The target is a bacterial nuclear transport factor 2 family protein.

Target sequence: MTEQDVQDWLDAYGQAWVEGDADQAAALFSDIATYRETPFDDAMRGRGEIREYWQKNAADAQIDVEFSSQVWAVNDDTAIAGWQACFTRKASRTRVELDGTFKLVFSGGSGTLLCMRLEEWWHIRES

Starting nanobody binder, numbered sequentially along its chain: EVQLQASGGGLVQPGGSLRLSCAASGIRLYLYRMSWYRQAPGKQREVVATISGPMFIDYQDSVEGRFTISRDMAKNTVYLQMNSLKPEDTAVYFCNARDSANSRDEYWGQGTQVTVSS

Predicted starting complex, target first:
Amino acid sequence: MTEQDVQDWLDAYGQAWVEGDADQAAALFSDIATYRETPFDDAMRGRGEIREYWQKNAADAQIDVEFSSQVWAVNDDTAIAGWQACFTRKASRTRVELDGTFKLVFSGGSGTLLCMRLEEWWHIRES
Amino acid sequence: EVQLQASGGGLVQPGGSLRLSCAASGIRLYLYRMSWYRQAPGKQREVVATISGPMFIDYQDSVEGRFTISRDMAKNTVYLQMNSLKPEDTAVYFCNARDSANSRDEYWGQGTQVTVSS
């Protein structure tokens, strides 16, 4: 797994977010993946829960989404990446700005790169 | 010392709107799971809305689509916009801050009364 493979995956992740497409987002994960927005809460488990989370909290709730990312390290199936995002919440009209880090673990052996585990850490501004 | 100051309650007619505010001091909002709770006379306190992390927002089924939780990090304040108010929404509303699922650091504001009647 190369840095470019991971960057391509992150670009697809960002595109799904910008387009508000929860199906496209869920398709980036394995059917048994885990997704942790914060280490303090239980992981979302499986493509279905990830899709519903994205549908409710991103696709249905946000506009004017921007995303960028940078791969910092790749070791075997694990990658560390920096990312930045901003969006407006439709209901409250608040602007959210995020600067964060992903830890990503990918499934091995497939021609298509699927994420098995996503963990994130972030700083946030919202007004 | 942590303080949560809730305000913005009042008397309103059915179908009306109110905006509650919860100004926090002694904590930073982004470190906490922030919730609004309500308690009607003779009933248990119940969660109404929660905002946490970068994207997570959840609502009690009876208020979804009518209430909106939001936060302003610069003002360190959480809001609850309540639209299409019904008599069943009459309660004392409390804000809550919790930093983990095991509830070791939990703080409550004083309540603000919301009364919906004609």

Every structure and effect on binding described here comes from computation, not experiment.

## Variant 1

What do Y30D in the binder's CDR1 loop and F56Y in CDR2 do to the starting design?

Result: Predicted binding is improved, and this variant becomes the baseline. Binder Asp30 packs against target Ile124, as the tyrosine does. Binder Phe56 only grazes target Glu37 and Asn57, whereas Tyr56 rests against target Tyr53. That aromatic contact may explain the gain, though neither mutation is tested alone.

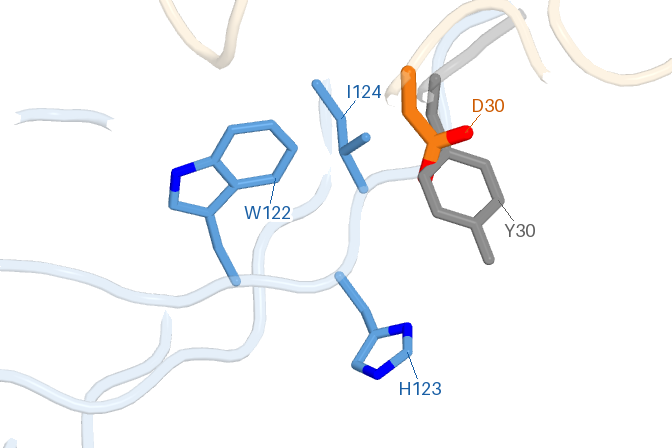
Y30D near target Trp122, His123 and Ile124, with the old side chain gray, the new one orange and target residues blue. In every panel, a dashed line is a polar contact in that particular model; the text follows the consensus of the predictions, so the two can differ.

## Variant 2

How does the baseline respond to D30P and M55V?

Result: The modelled interface deteriorates sharply, so neither is kept. In the baseline, binder Asp30 meets target Ile124, and binder Met55 lies against target Trp17, Tyr53 and Phe87. The variant cannot be placed reliably. Valine may be too short for that aromatic cluster, or proline may distort CDR1.

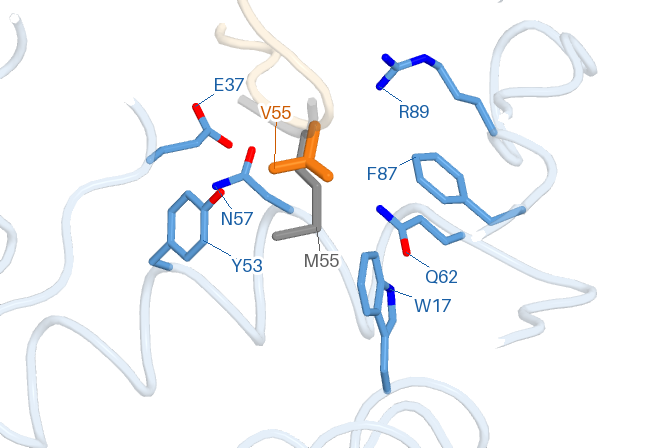
M55V among target Trp17, Tyr53 and Phe87.

## Variant 3

What follows from combining I51A, P54L and Y56W in CDR2?

Result: Predicted affinity falls steeply, and the baseline stands. There, binder Pro54 contacts target Glu37, Leu98 and Trp122, and its backbone hydrogen-bonds to target Arg89. Binder Tyr56 meets target Tyr53, while binder Ile51 hardly reaches the target. Losing proline's rigidity could unsettle the loop, but no dependable model of the variant confirms this.

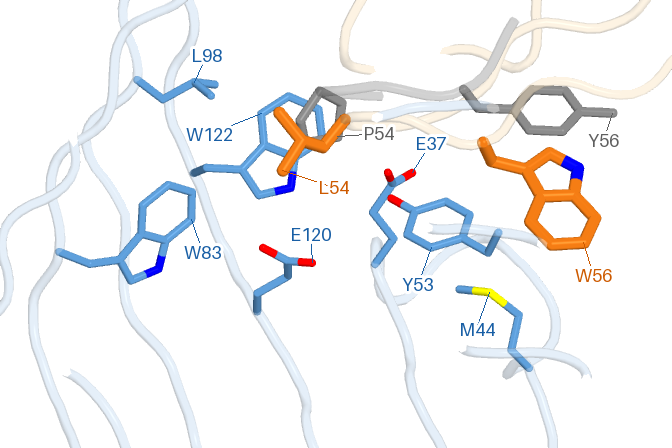
P54L and Y56W near target Glu37, Tyr53, Leu98 and Trp122.

## Variant 4

Does CDR2 benefit from the polar mutations I51T and G53N?

Result: Predicted binding is greatly reduced, and both are discarded. In the baseline, binder Ile51 skims target Arg89 and Glu126, and binder Gly53 skims target Glu37, Trp122 and Ile124. Such faint contacts do not explain the loss, and the variant's placement is uncertain.

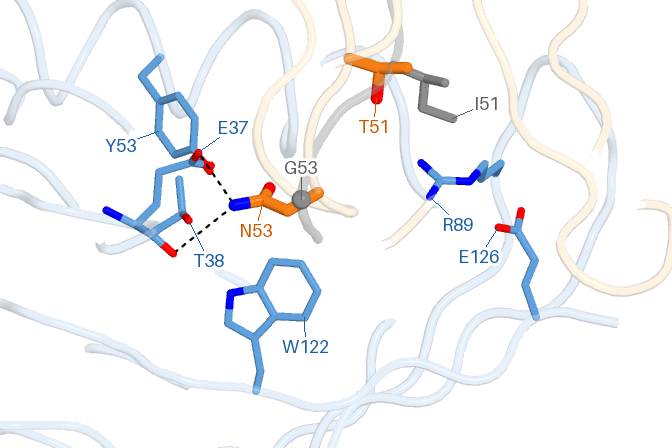
G53N and I51T with target Glu37, Arg89, Trp122 and Glu126.

## Variant 5

What happens with S52R and P54N?

Result: The modelled interface deteriorates badly, leaving the baseline in place. Binder Ser52 lies near target Asp41, so arginine might offer a salt bridge, but no convincing complex emerges. Arginine may be too bulky, or binder Asn54 may poorly replace the proline ring against target Leu98 and Trp122.

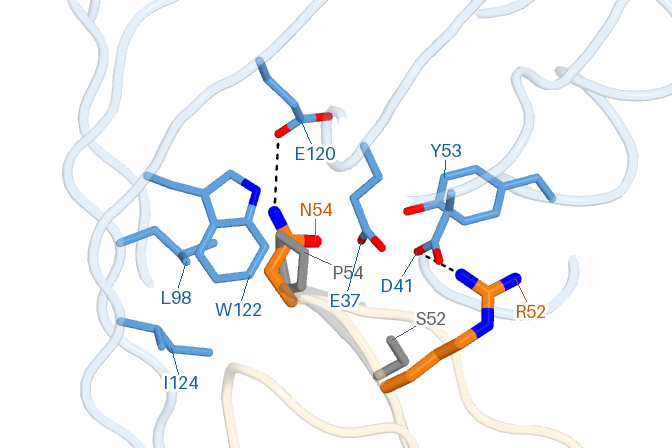
P54N and S52R near target Glu37, Asp41, Leu98 and Trp122.

## Variant 6

How do G53L and Y56R affect predicted affinity?

Result: It rises greatly, giving a new baseline. Binder Leu53 packs against target Trp122, which glycine only brushes. Binder Arg56 preserves the contact with target Tyr53 and adds a salt bridge to target Glu37. Together, these gains apparently outweigh losses elsewhere: binder Asp30 loosens from target Ile124, and binder Pro54 gives up target Leu98 and its hydrogen bond to target Arg89.

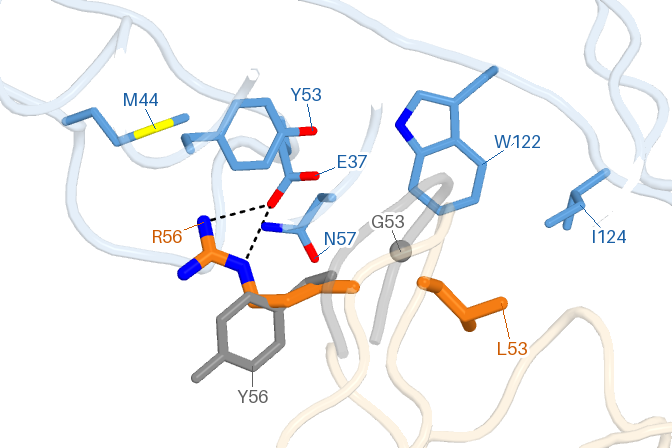
Y56R and G53L with target Glu37, Tyr53 and Trp122.

## Variant 7

Do the modest mutations D30S and L53I make a difference?

Result: Predicted binding is reduced, so neither carries forward. Binder residue 30 still grazes target Ile124, and binder Ile53 meets target Trp122 as leucine does. The contacts leave the decline unexplained, although isoleucine's branching near the backbone might fit less well.

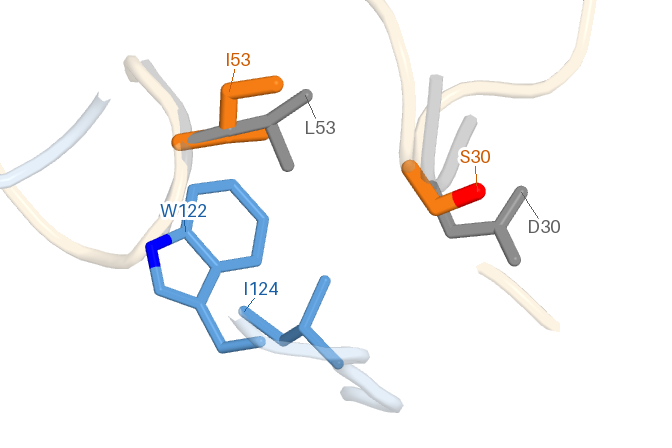
L53I and D30S beside target Trp122 and Ile124.

## Variant 8

What if L53I is paired with R56G instead?

Result: Predicted affinity falls far below the baseline, which is retained. No trustworthy arrangement is found. Glycine cannot supply binder Arg56's salt bridge to target Glu37 or its packing against target Tyr53, which probably adds to any cost of isoleucine.

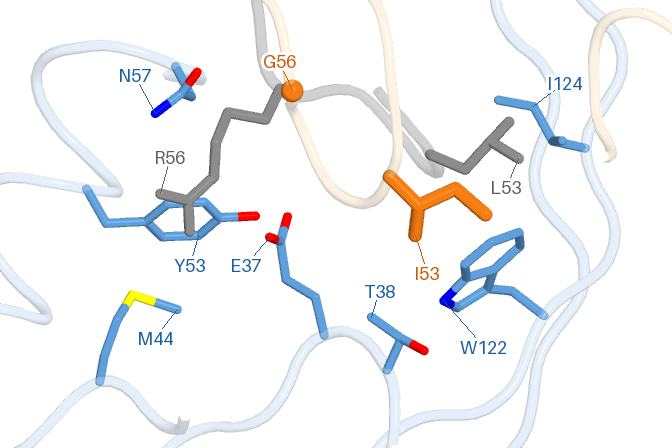
L53I and R56G laid onto the earlier design's pose, near target Glu37, Tyr53 and Trp122.

## Variant 9

How does the binder fare with L53R and I57T in CDR2, plus A101S in CDR3?

Result: The modelled interface deteriorates severely, and the set is dropped. In the baseline, binder Leu53, Ile57 and Ala101 rest against target Trp122, Arg89 and Phe40, respectively. Each mutation makes a packing residue more polar, but without a reliable structure the loss cannot be assigned to any one.

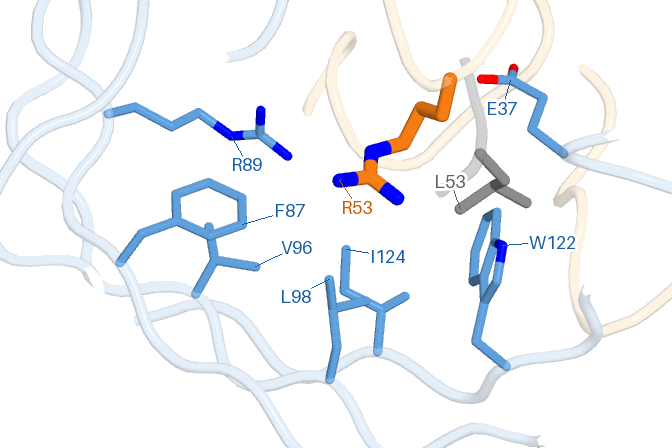
L53R near target Glu37, Arg89, Leu98 and Trp122.

## Variant 10

What is the effect of P54L with A101E?

Result: Predicted binding is much reduced, and the baseline holds. The variant has no well-defined position on the target. Leucine may disturb the fit of binder Pro54 against target Glu37 and Trp122, while a charge at binder position 101 may be unwelcome beside target Phe40.

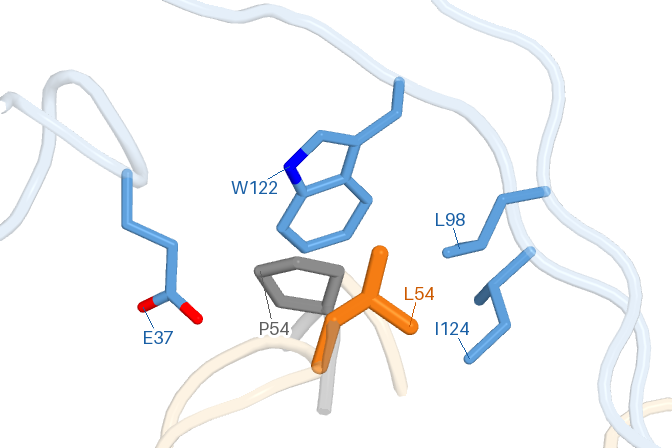
P54L with target Glu37, Leu98, Trp122 and Ile124.

## Variant 11

What comes of replacing two binder arginines through R56F and R104D?

Result: Predicted affinity falls sharply, so both arginines stay. Phenylalanine cannot reproduce binder Arg56's salt bridge to target Glu37. Binder Arg104 has no consistent target contact, though reversing its charge could act indirectly. The complex is too uncertain to separate these possibilities.

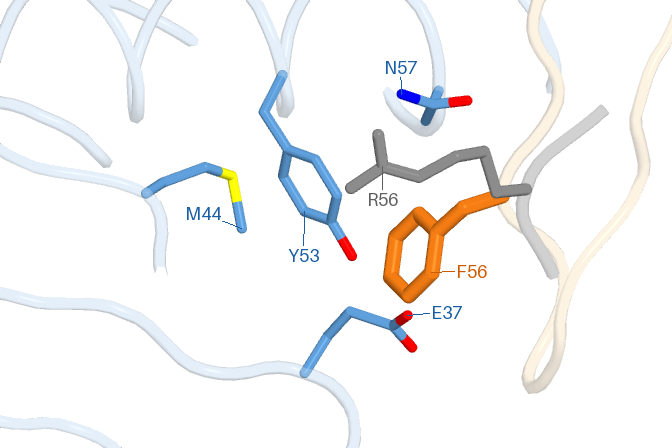
R56F near target Glu37, Met44, Tyr53 and Asn57.

## Variant 12

How do M55I and A101S compare with the baseline?

Result: The modelled interface improves, and both carry forward. Like methionine, binder Ile55 contacts target Tyr53 and Phe87 and hydrogen-bonds through its backbone to target Arg89. It also packs against target Asn57, a possible source of the gain. Binder Ser101 keeps alanine's contact with target Phe40.

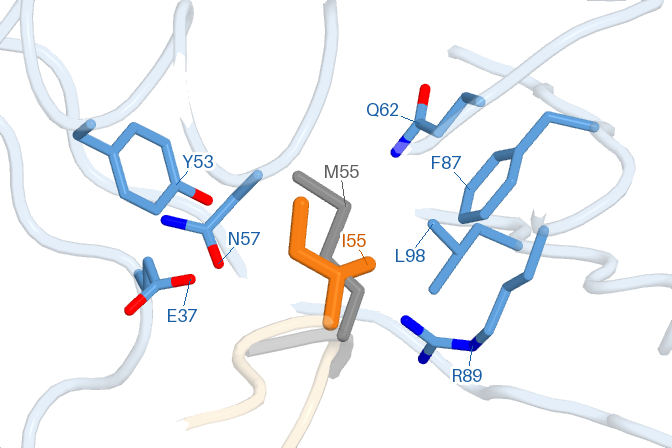
M55I among target Tyr53, Asn57, Phe87 and Arg89.

## Variant 13

What do R33Y, I55M and S100L do together?

Result: Predicted binding is strongly reduced, and none is adopted. Binder Arg33's salt bridge to target Asp41 becomes a hydrogen bond from tyrosine. Binder Met55 trades target Asn57 for Trp17 and Ala58, while binder Leu100 only brushes target Phe40 and Trp122. Packing against target Glu37 shifts from binder Pro54 and Arg56 to Leu53. The lost charge pair is a plausible cause, since earlier baselines accommodate methionine.

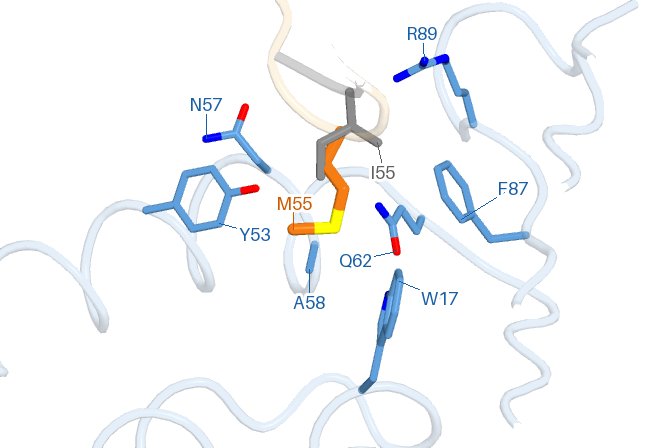
I55M with target Trp17, Tyr53, Ala58 and Phe87.

## Variant 14

Where do P54A and S101R take predicted affinity?

Result: It falls a long way, and the baseline remains. No credible binding geometry emerges. Alanine lacks the ring that binder Pro54 sets against target Glu37 and Trp122, and arginine at binder position 101 may crowd target Phe40. Either could be responsible.

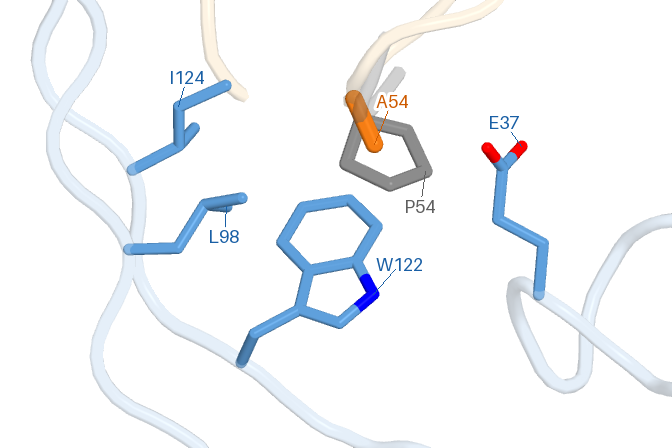
P54A beside target Glu37, Leu98 and Trp122.

## Variant 15

How does L53I behave alongside R56Y?

Result: The modelled interface deteriorates markedly, so the pair is set aside. The binder's placement is unresolved. Tyrosine at binder position 56 serves in an earlier baseline, but cannot form arginine's salt bridge to target Glu37. Isoleucine may also fit less well against target Trp122.

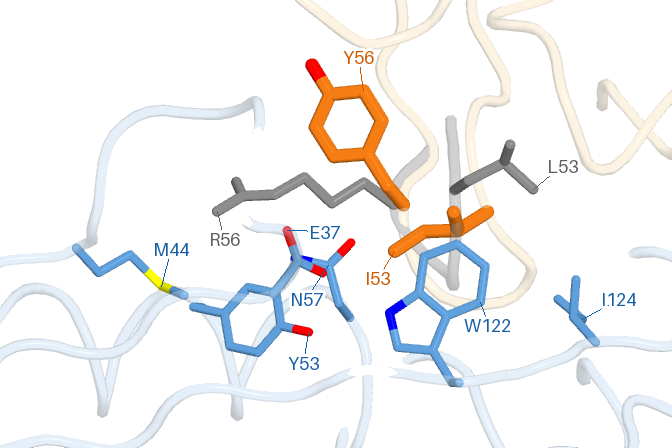
R56Y and L53I laid onto the earlier design's pose, near target Glu37, Tyr53 and Trp122.

## Variant 16

What changes with S52G, I55M and S100F?

Result: Predicted affinity rises, and all three enter the baseline. Binder Ser100 only skims target Phe40, whereas Phe100 packs against target Trp122, which binder Gly52 now lightly touches. Binder Met55 exchanges target Asn57 and Phe87 for Trp17 and Ala58, adding a backbone hydrogen bond to target Glu37.

Nearby, binder Leu53 moves from target Trp122 to Glu37 and Thr38, binder Pro54 regains its hydrogen bond to target Arg89, and binder Arg56 loses its packing and salt bridge with target Glu37. Aromatic packing and backbone bonds plausibly compensate, though no mutation is isolated.

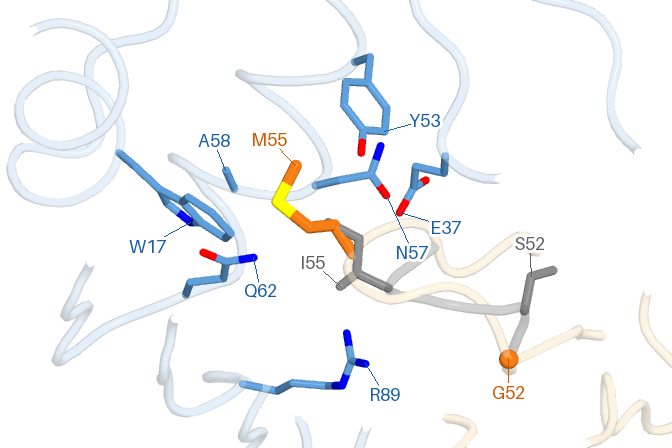
I55M and S52G with target Trp17, Glu37, Tyr53, Ala58 and Arg89.

## Variant 17

What is the outcome of D30H, F100L and S101W?

Result: Predicted binding is greatly reduced, and the baseline is kept. Binder His30 packs against target Ile124, which aspartate only grazes. Binder Leu100 still meets target Trp122, and binder Trp101 reaches target Pro39 as well as Phe40. These contacts do not explain the loss; leucine may be a poor substitute for an aromatic ring, or tryptophan may strain CDR3.

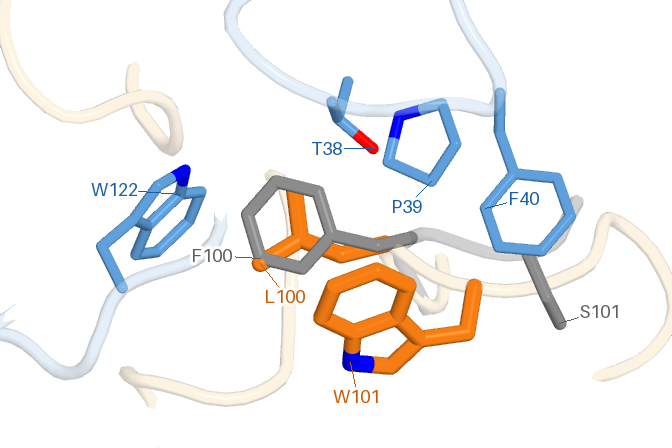
S101W and F100L near target Pro39, Phe40 and Trp122.

## What the predictions favor

The best design is variant 16, which differs from the start by Y30D, S52G, G53L, F56R, S100F and A101S. Its predicted binding is greatly improved, and its interface is modelled with confidence.

Final sequence: EVQLQASGGGLVQPGGSLRLSCAASGIRLDLYRMSWYRQAPGKQREVVATIGLPMRIDYQDSVEGRFTISRDMAKNTVYLQMNSLKPEDTAVYFCNARDFSNSRDEYWGQGTQVTVSS

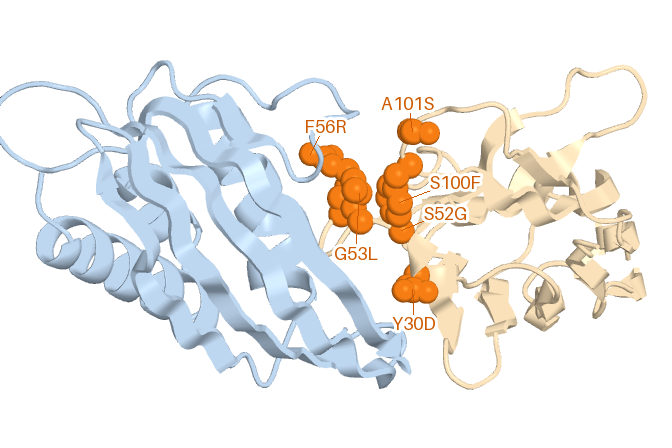
The final complex, with the target pale blue, the binder pale orange and side chains that differ from the start as orange spheres.

The predictions favor a largely hydrophobic CDR2: binder Leu53 against target Glu37 and Thr38, binder Pro54 against target Leu98 and Trp122, and methionine or isoleucine at binder position 55 among the aromatics around target Tyr53. Arginine suits binder position 56, although its salt bridge is not always present. In CDR3, they favor an aromatic residue 100 against target Trp122 and a small residue 101 beside target Phe40.

Around this core, binder Arg33 pairs with target Asp41, and binder Ile57 packs against target Arg89. The framework contributes contacts that no variant tests: binder Glu64 and Arg71 form salt bridges with target Lys56 and Glu126, and binder Met73 lies along target Ile124 to Glu126.

The predictions disfavor variants that replace binder Pro54 or Arg33, put isoleucine or a polar residue at 53, shorten 55 to valine, or put bulk or charge at 101. Each of these mutations appears only alongside others, so each caution is an inference.